User: A lone lysine sits among acidic and hydrophobic residues at a site on a PH domain protein from Prevotellaceae. How does this nanobody meet it?

Target: MLHTSYIFTQERGEQLLVIDRGRLARRQVVRLSEVVKVMPMKRLGGLSRFVMVVYGSDRMVAVEPENEDAFCKELMKRLKAYDETNE

Starting nanobody: QVQLVESGGGVVQTGDSLMLSCTVSGHSISKLALGWFRQTPRKQREFVAAIYVRRDKTIYGNSVKGRFTVSRDNAKNMVYLRMNSLKPEDTAVYFCAVSLNEYANIENPDNVDYWGQGTQVTVSS

Here is the predicted structure of the unmutated complex.
Amino acid sequence: MLHTSYIFTQERGEQLLVIDRGRLARRQVVRLSEVVKVMPMKRLGGLSRFVMVVYGSDRMVAVEPENEDAFCKELMKRLKAYDETNE
Amino acid sequence: QVQLVESGGGVVQTGDSLMLSCTVSGHSISKLALGWFRQTPRKQREFVAAIYVRRDKTIYGNSVKGRFTVSRDNAKNMVYLRMNSLKPEDTAVYFCAVSLNEYANIENPDNVDYWGQGTQVTVSS
């Protein structure tokens, strides 16, 4: 029923991760300029995996992408590119 | 090659304050995640505090929150741990730790790329 989409996009020079959990939930928007740490995590003794993204003032969001390695690689690529442009 | 040198350890009394320093060479701290860990002879290394320098975000272990403060001086390439209201259970060897991935969860020691040699802090009753 619910399908979560993870969308990397840009608005007004700001790199964003948009988390769309379907029409039953509000979209979450993470500004990459506010990301503090990215934490691959395991539940149930390794039976399931998720990624915790910590951002802003103690905010966090758990994401469960179908391909965790590809998601983390893309996120890191965009974080590095953003940091280099704005340094 | 990154090198970390801790200093400022010593013997103090319960209730005293102490400041540890970590001098970083071989890499600018401005793009690093840095942390402090501590270890007693019978226990695993315990996370104490961290600073994610780019976003200026600090994180503390529950046993030290409110008493310890981590800070940095980018110009001197140094990170500090100010320890207030010290207790005998704070007695340990304190280690500076660095991850070259500035977004790593440095609370997990498996994500640490470089460790310092450690400095002894001893808190007497």

Model: That lysine, the target's Lys37, lies on a strand near a helix bearing Met76, Leu79 and Asp83. The nanobody meets both with its CDR2 and CDR3 loops. All structures and binding verdicts here come from computation, not measurement. Numbering is sequential along each chain, not by antibody convention.

User: Mutations are always in the nanobody, and the residues they touch are the target's. The first trial makes glutamate 102 to arginine and asparagine 105 to aspartate, in CDR3. Glu102 sits near the like-charged Asp83; Asn105 hydrogen-bonds to Lys37 and touches Met39. Is binding unaffected?

Model: No, predicted binding rises. Arg102 forms salt bridges with Asp83 and Glu87, and Asp105 with Lys37. Better charge matching probably helps, though their shares are unknown. This becomes the working design.

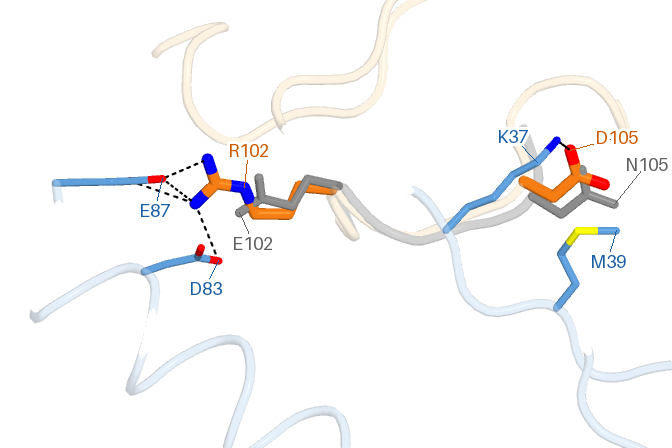
Glutamate 102 to arginine and asparagine 105 to aspartate near target Lys37, Met39, Asp83 and Glu87, with old side chains gray, new ones orange and the target blue. These views use one predicted model apiece and draw its polar contacts as dashes; only those that persist from model to model count as bonds in the text.

User: In CDR2, Arg54 hydrogen-bonds to the Leu32 and Ser33 backbone, touches Val35 and Tyr82, and pairs with Asp83. True or false: arginine 54 to lysine favors binding.

Model: True, as predicted, and it is kept. Lys54 retains the Leu32 bond and the salt bridge, and lies against Val35 and Val36. Its slimmer tip may fit better.

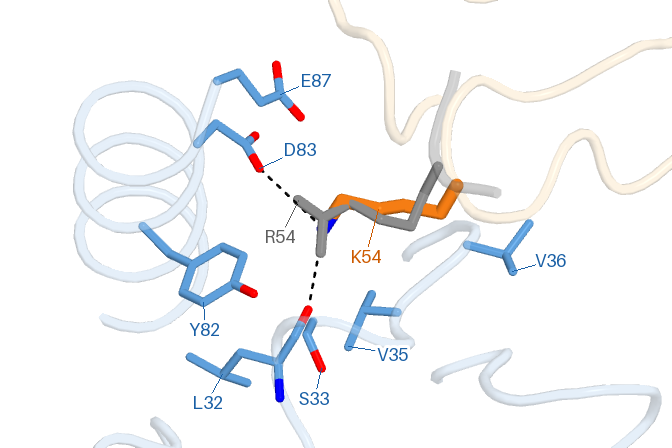
Arginine 54 to lysine near target Leu32, Val35, Val36 and Asp83.

User: Take lysine 54 to tryptophan, replacing those contacts, with isoleucine 59 to glutamine, where Ile59 grazes Lys37. Harmful or helpful?

Model: Harmful, the prediction suggests. Gln59 hydrogen-bonds to Lys37, but Trp54 merely rests on Asp83. Losing the lysine's charge and backbone bond may outweigh that gain.

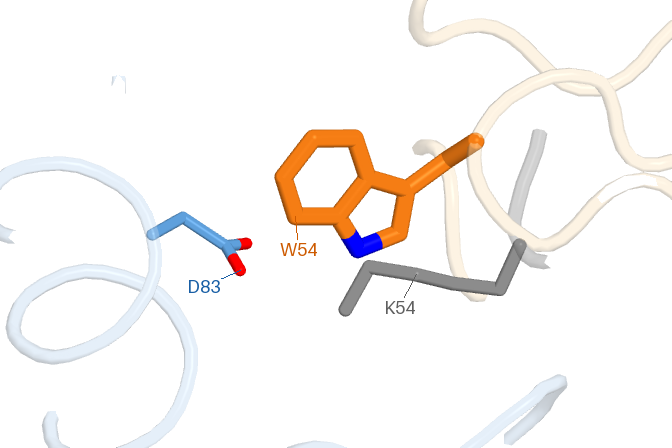
Lysine 54 to tryptophan beside target Asp83, with the old binder laid onto the new pose.

User: Tyr103 touches Val35, Lys37, Met76 and Leu79, hydrogen-bonds to Asp83, and pairs backbones with Val38. Asp105 holds Lys37 and Met39. Is a variant with tyrosine 103 to leucine and aspartate 105 to tyrosine worse?

Model: Yes, far worse in the prediction, with no reliable placement on the target. Losing the ring, the salt bridge or both could be responsible.

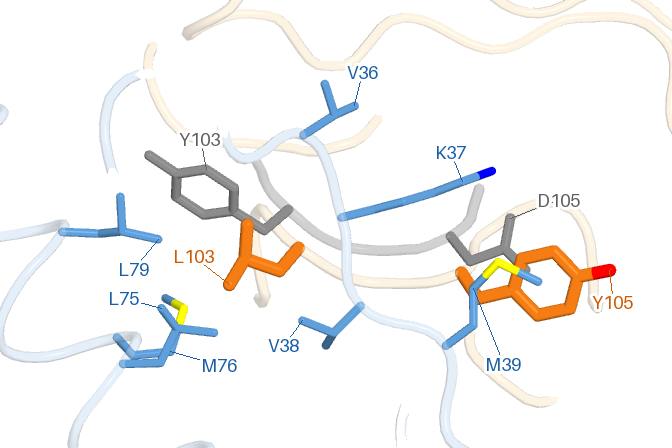
Tyrosine 103 to leucine and aspartate 105 to tyrosine near target Lys37, Met39, Met76 and Leu79.

User: At those same contacts, should tyrosine 103 to phenylalanine with aspartate 105 to glycine be avoided?

Model: Yes, predicted binding drops sharply, and the pose is uncertain. The ring survives, so the missing hydroxyl or negative charge may matter.

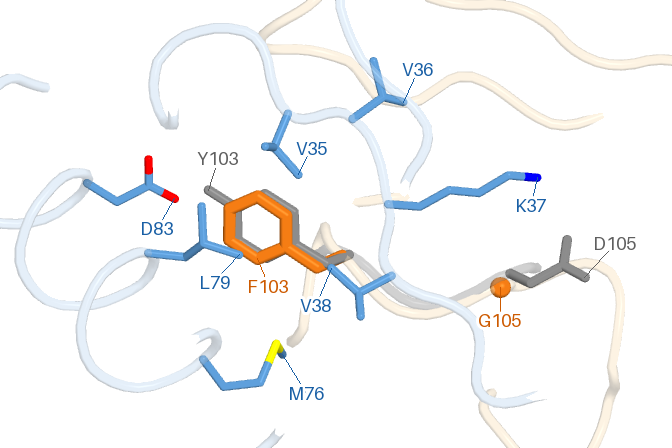
Tyrosine 103 to phenylalanine and aspartate 105 to glycine near target Lys37, Met76, Leu79 and Asp83.

User: Does tyrosine 103 to lysine alone, between that strand and helix, leave binding unaffected?

Model: No, computed binding falls steeply, and no convincing complex emerges. This isolates Tyr103: a flexible, charged chain probably cannot replace a ring that covers hydrophobic residues while bonding to Asp83.

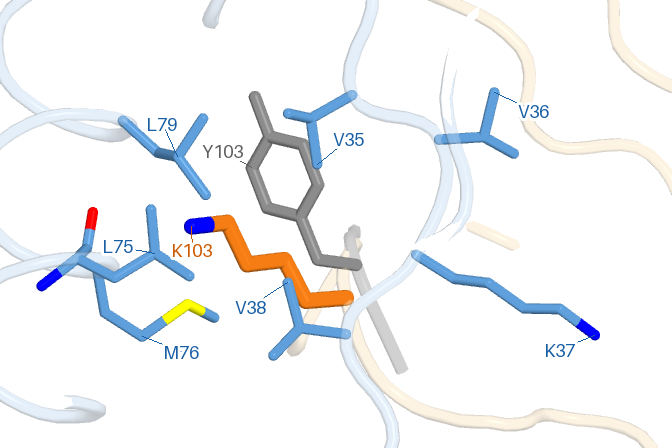
Tyrosine 103 to lysine, laid onto the earlier pose, near target Val35, Met76 and Leu79.

User: Tyr52 lies against Val36 and Lys37, while Lys54 and Arg102 both pair with Asp83. True or false: tyrosine 52 to phenylalanine, lysine 54 to asparagine and arginine 102 to leucine favor binding.

Model: False; they are predicted to disfavor it strongly. Phe52 keeps its contacts, but Asn54 and Leu102 only brush the target. Their lost salt bridges are the likelier cause.

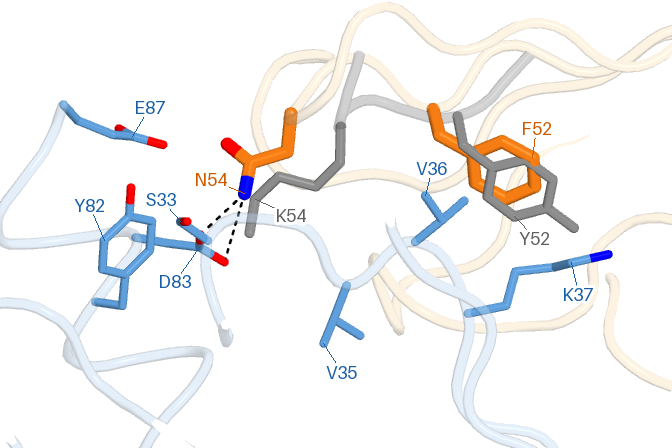
Lysine 54 to asparagine and tyrosine 52 to phenylalanine near target Val36, Lys37 and Asp83.

User: Lys57 touches Val36, bonds to the Ser57 backbone and pairs with Asp58. Asn101 grazes Met76, and Asp105 pairs with Lys37. Are lysine 57 to glycine, asparagine 101 to arginine and aspartate 105 to asparagine harmful or helpful?

Model: Very harmful, by prediction, leaving no dependable pose. Two salt-bridging side chains disappear, but the blame cannot be divided.

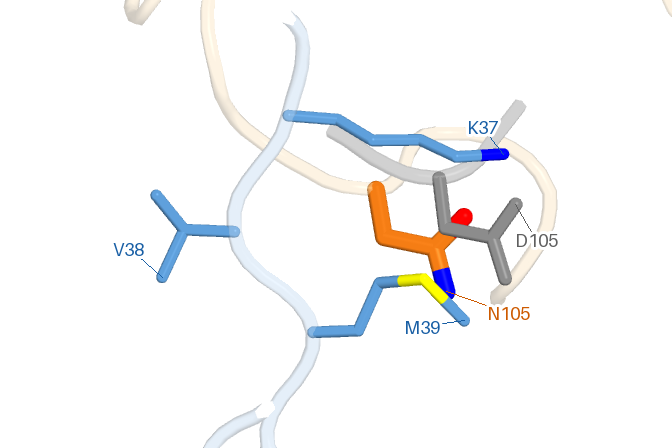
Aspartate 105 to asparagine near target Lys37, Val38 and Met39.

User: Arg102 and Tyr103 both hold Asp83, and Ala104 skims Lys37. Is a variant with arginine 102 to proline, tyrosine 103 to phenylalanine and alanine 104 to leucine worse?

Model: Yes, it is modelled as much worse and cannot be placed with confidence. Two groups that bond to Asp83 are gone, and proline may distort the loop.

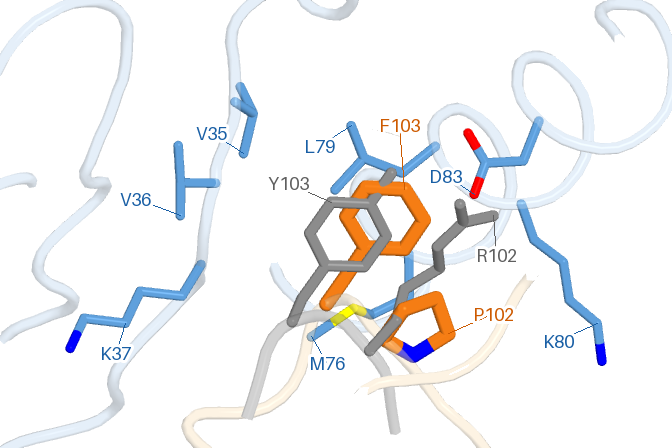
Tyrosine 103 to phenylalanine and arginine 102 to proline near target Met76, Leu79 and Asp83.

User: Arg55 now touches Gly56 and hydrogen-bonds to Ser57, Ser99 has no steady contact, and Ala104 skims Lys37. Should arginine 55 to glycine, serine 99 to alanine and alanine 104 to valine be avoided?

Model: No, they boost predicted binding and join the working design. Gly55 and Ala99 make no lasting contact, and Val104 only grazes Lys37 and Val38. Lys54, however, settles against Ser33 and Glu34, bonding to the Ser33 backbone. Glycine may let CDR2 adjust, though no mutation is isolated.

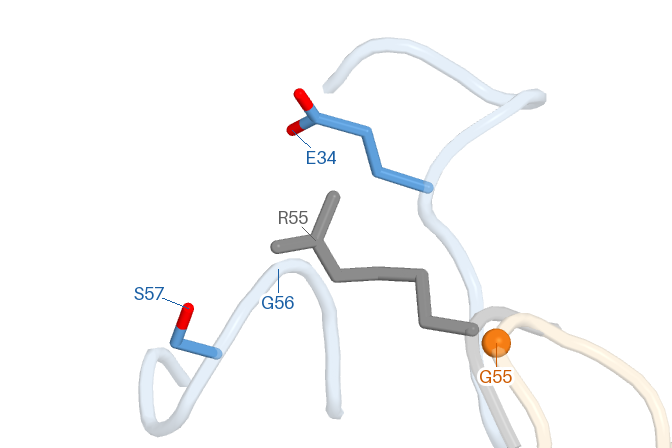
Arginine 55 to glycine near target Glu34, Gly56 and Ser57.

User: Serine 28 to threonine and isoleucine 29 to leucine alter CDR1 residues lacking steady contacts. Is binding unaffected?

Model: Yes, essentially, in the prediction. Both stay off the target, and Lys54 loses its Ser33 and Glu34 contacts without evident cost. The working design stands.

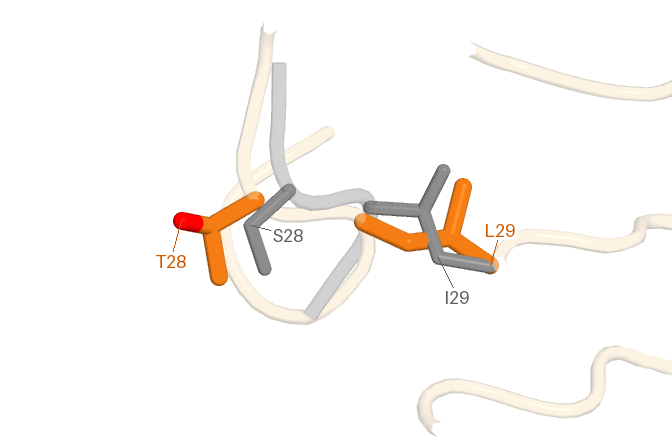
Serine 28 to threonine and isoleucine 29 to leucine, with no target residue close enough to draw.

User: Lys54 lies along Ser33 to Val36, Lys57 pairs with Asp58, and Asn101 grazes Met76. True or false: lysine 54 to asparagine, lysine 57 to tyrosine and asparagine 101 to isoleucine favor binding.

Model: False; expected binding is far weaker. Asn54 still bonds to backbone and Tyr57 touches Val36, but the salt bridges to Asp58 and from Arg102 to Glu87 vanish. Ile101 makes no steady contact. Lost charge pairing may contribute.

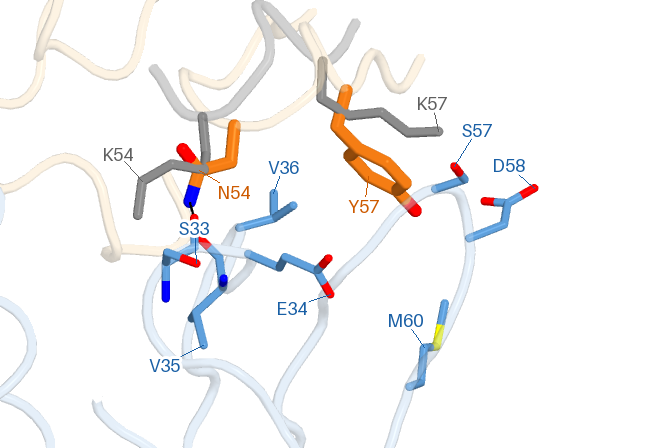
Lysine 54 to asparagine and lysine 57 to tyrosine near target Ser33, Val35, Val36 and Asp58.

User: Is asparagine 101 to arginine alone, at that slight Met76 contact, harmful or helpful?

Model: Severely harmful, the model suggests. Arg101 has no stable partner, and the contacts do not explain the drop. Asn101 may support the loop's shape, so the earlier trials replacing it could have suffered for that too.

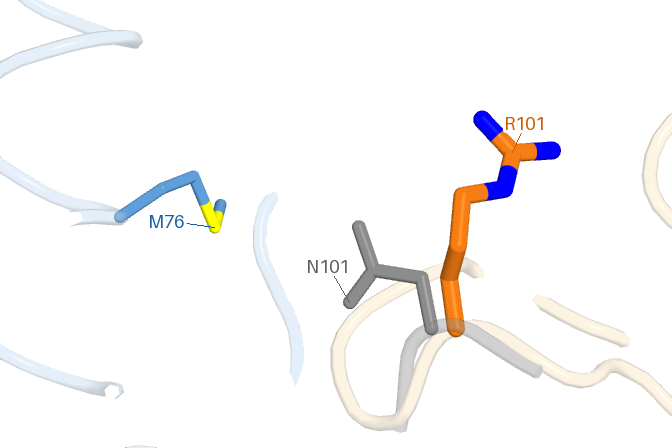
Asparagine 101 to arginine near target Met76.

User: Tyr52 covers Val36 and Lys37; Arg102 pairs with Asp83 and Glu87. Is a variant with tyrosine 52 to methionine and arginine 102 to tyrosine worse?

Model: Yes, predicted binding is far poorer. Met52 hardly reaches the strand, and Tyr102 hydrogen-bonds to Asp83 without either salt bridge. Both losses plausibly count.

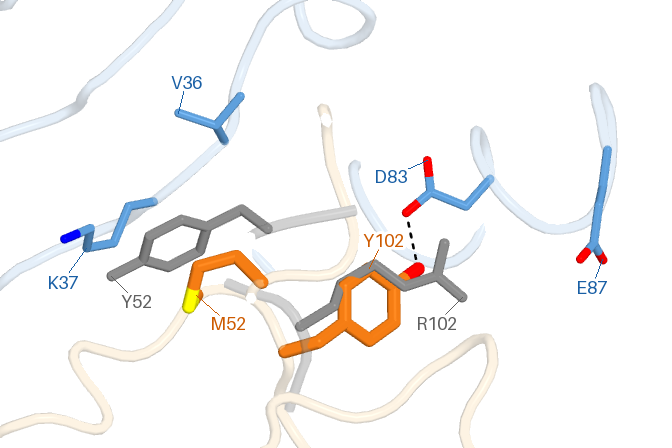
Arginine 102 to tyrosine and tyrosine 52 to methionine near target Val36, Lys37, Asp83 and Glu87.

User: Should serine 28 to threonine, serine 30 to arginine and proline 109 to isoleucine, all at positions without steady contacts, be avoided?

Model: Not necessarily; they are computed as neutral, probably because they remain outside the interface. They are not carried forward.

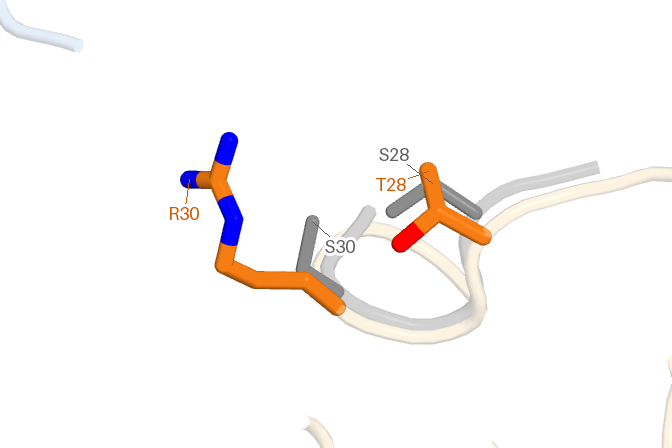
Serine 30 to arginine and serine 28 to threonine, with no target residue near enough to show.

User: Tyr52 and Glu107 meet Lys37, the latter through a salt bridge, and Tyr103 bonds to Asp83. Do tyrosine 52 to isoleucine, tyrosine 103 to phenylalanine and glutamate 107 to aspartate leave binding unaffected?

Model: No, predicted binding plunges, with no trustworthy pose. Every phenylalanine variant at 103 fares badly, hinting that the hydroxyl matters, but each carries other mutations.

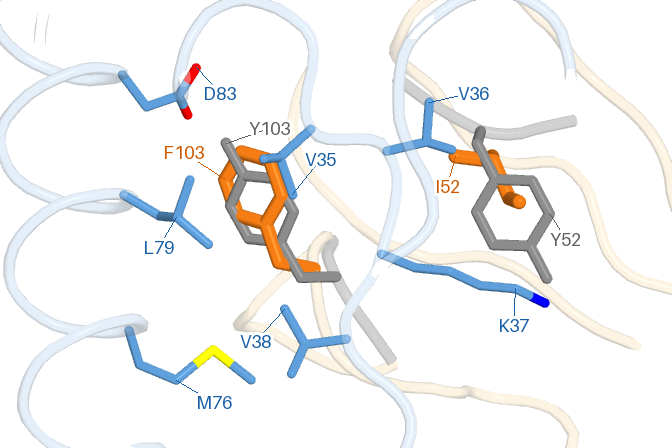
Tyrosine 103 to phenylalanine and tyrosine 52 to isoleucine near target Val36, Lys37, Met76 and Asp83.

User: Lys54 runs along Ser33 to Val36, and Val104 brushes Lys37 and Val38. True or false: lysine 54 to glycine with valine 104 to leucine favors binding.

Model: False; the prediction disfavors it. Gly54 scarcely touches Val36, Leu104 grazes Lys37 and Met76, and Arg102 loses its Glu87 salt bridge. Reduced packing at 54 probably contributes.

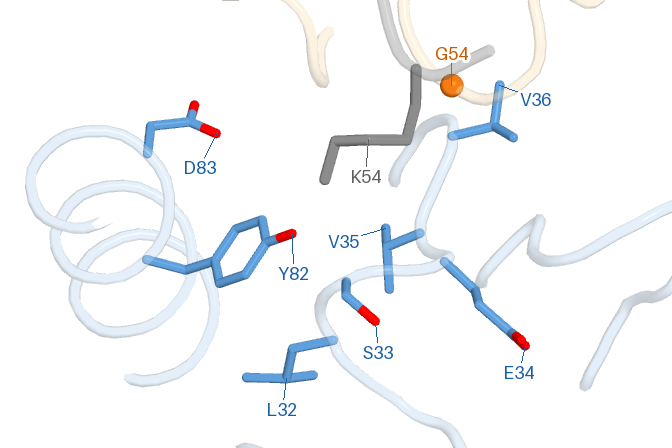
Lysine 54 to glycine near target Ser33, Glu34, Val35 and Val36.

User: Lys57, Arg102 and Asp105 pair with Asp58, Asp83 and Lys37, respectively. Are lysine 57 to arginine, arginine 102 to tryptophan and aspartate 105 to asparagine harmful or helpful?

Model: Very harmful, as modelled. Arg57 keeps its salt bridge, but Trp102 only leans on Leu79 and Asp83, Asn105 offers Lys37 a hydrogen bond without charge, and Tyr103 loses its Asp83 bond. The neutralized positions are the likelier cause.

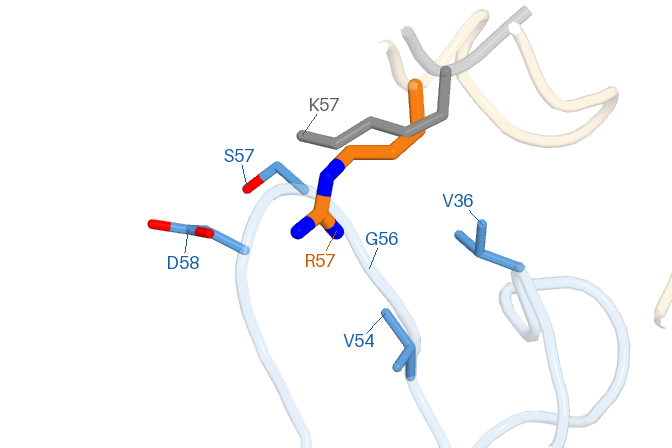
Lysine 57 to arginine near target Val36, Ser57 and Asp58.

User: Which design comes out best?

Model: The working design with Lys54, Gly55, Ala99, Arg102, Val104 and Asp105. Its modelled interface is confident, and it is predicted to bind far better than the start.

Final nanobody: QVQLVESGGGVVQTGDSLMLSCTVSGHSISKLALGWFRQTPRKQREFVAAIYVKGDKTIYGNSVKGRFTVSRDNAKNMVYLRMNSLKPEDTAVYFCAVALNRYVDIENPDNVDYWGQGTQVTVSS

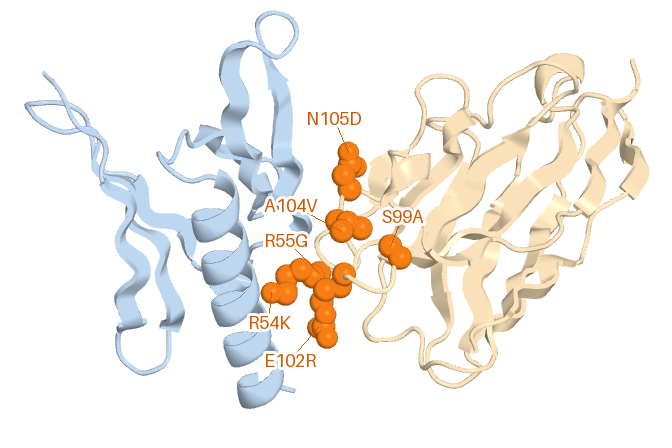
The final complex, target pale blue and nanobody pale orange, with side chains that differ from the start as orange spheres.

User: What does this target want from a binder?

Model: The predictions favor tyrosine at nanobody position 103, covering the target's Val35, Met76 and Leu79 while bonding to Asp83 and the Val38 backbone. Around it they favor matched charges: Arg102 for the target's Asp83 and Glu87, Lys57 for its Asp58, and Asp105 and Glu107 for its Lys37. The nanobody's Lys31 also pairs with Glu87. Lysine suits position 54, along the target's Ser33 to Val36, and a ring at 52 covers Val36 and Lys37.

They disfavor replacing Tyr103, placing arginine at 101, and neutralizing 54, 57, 102 or 105, though the evidence for those four comes from combined mutations. Nanobody positions 28 to 30 and 109 tolerate the changes tried, with no predicted gain.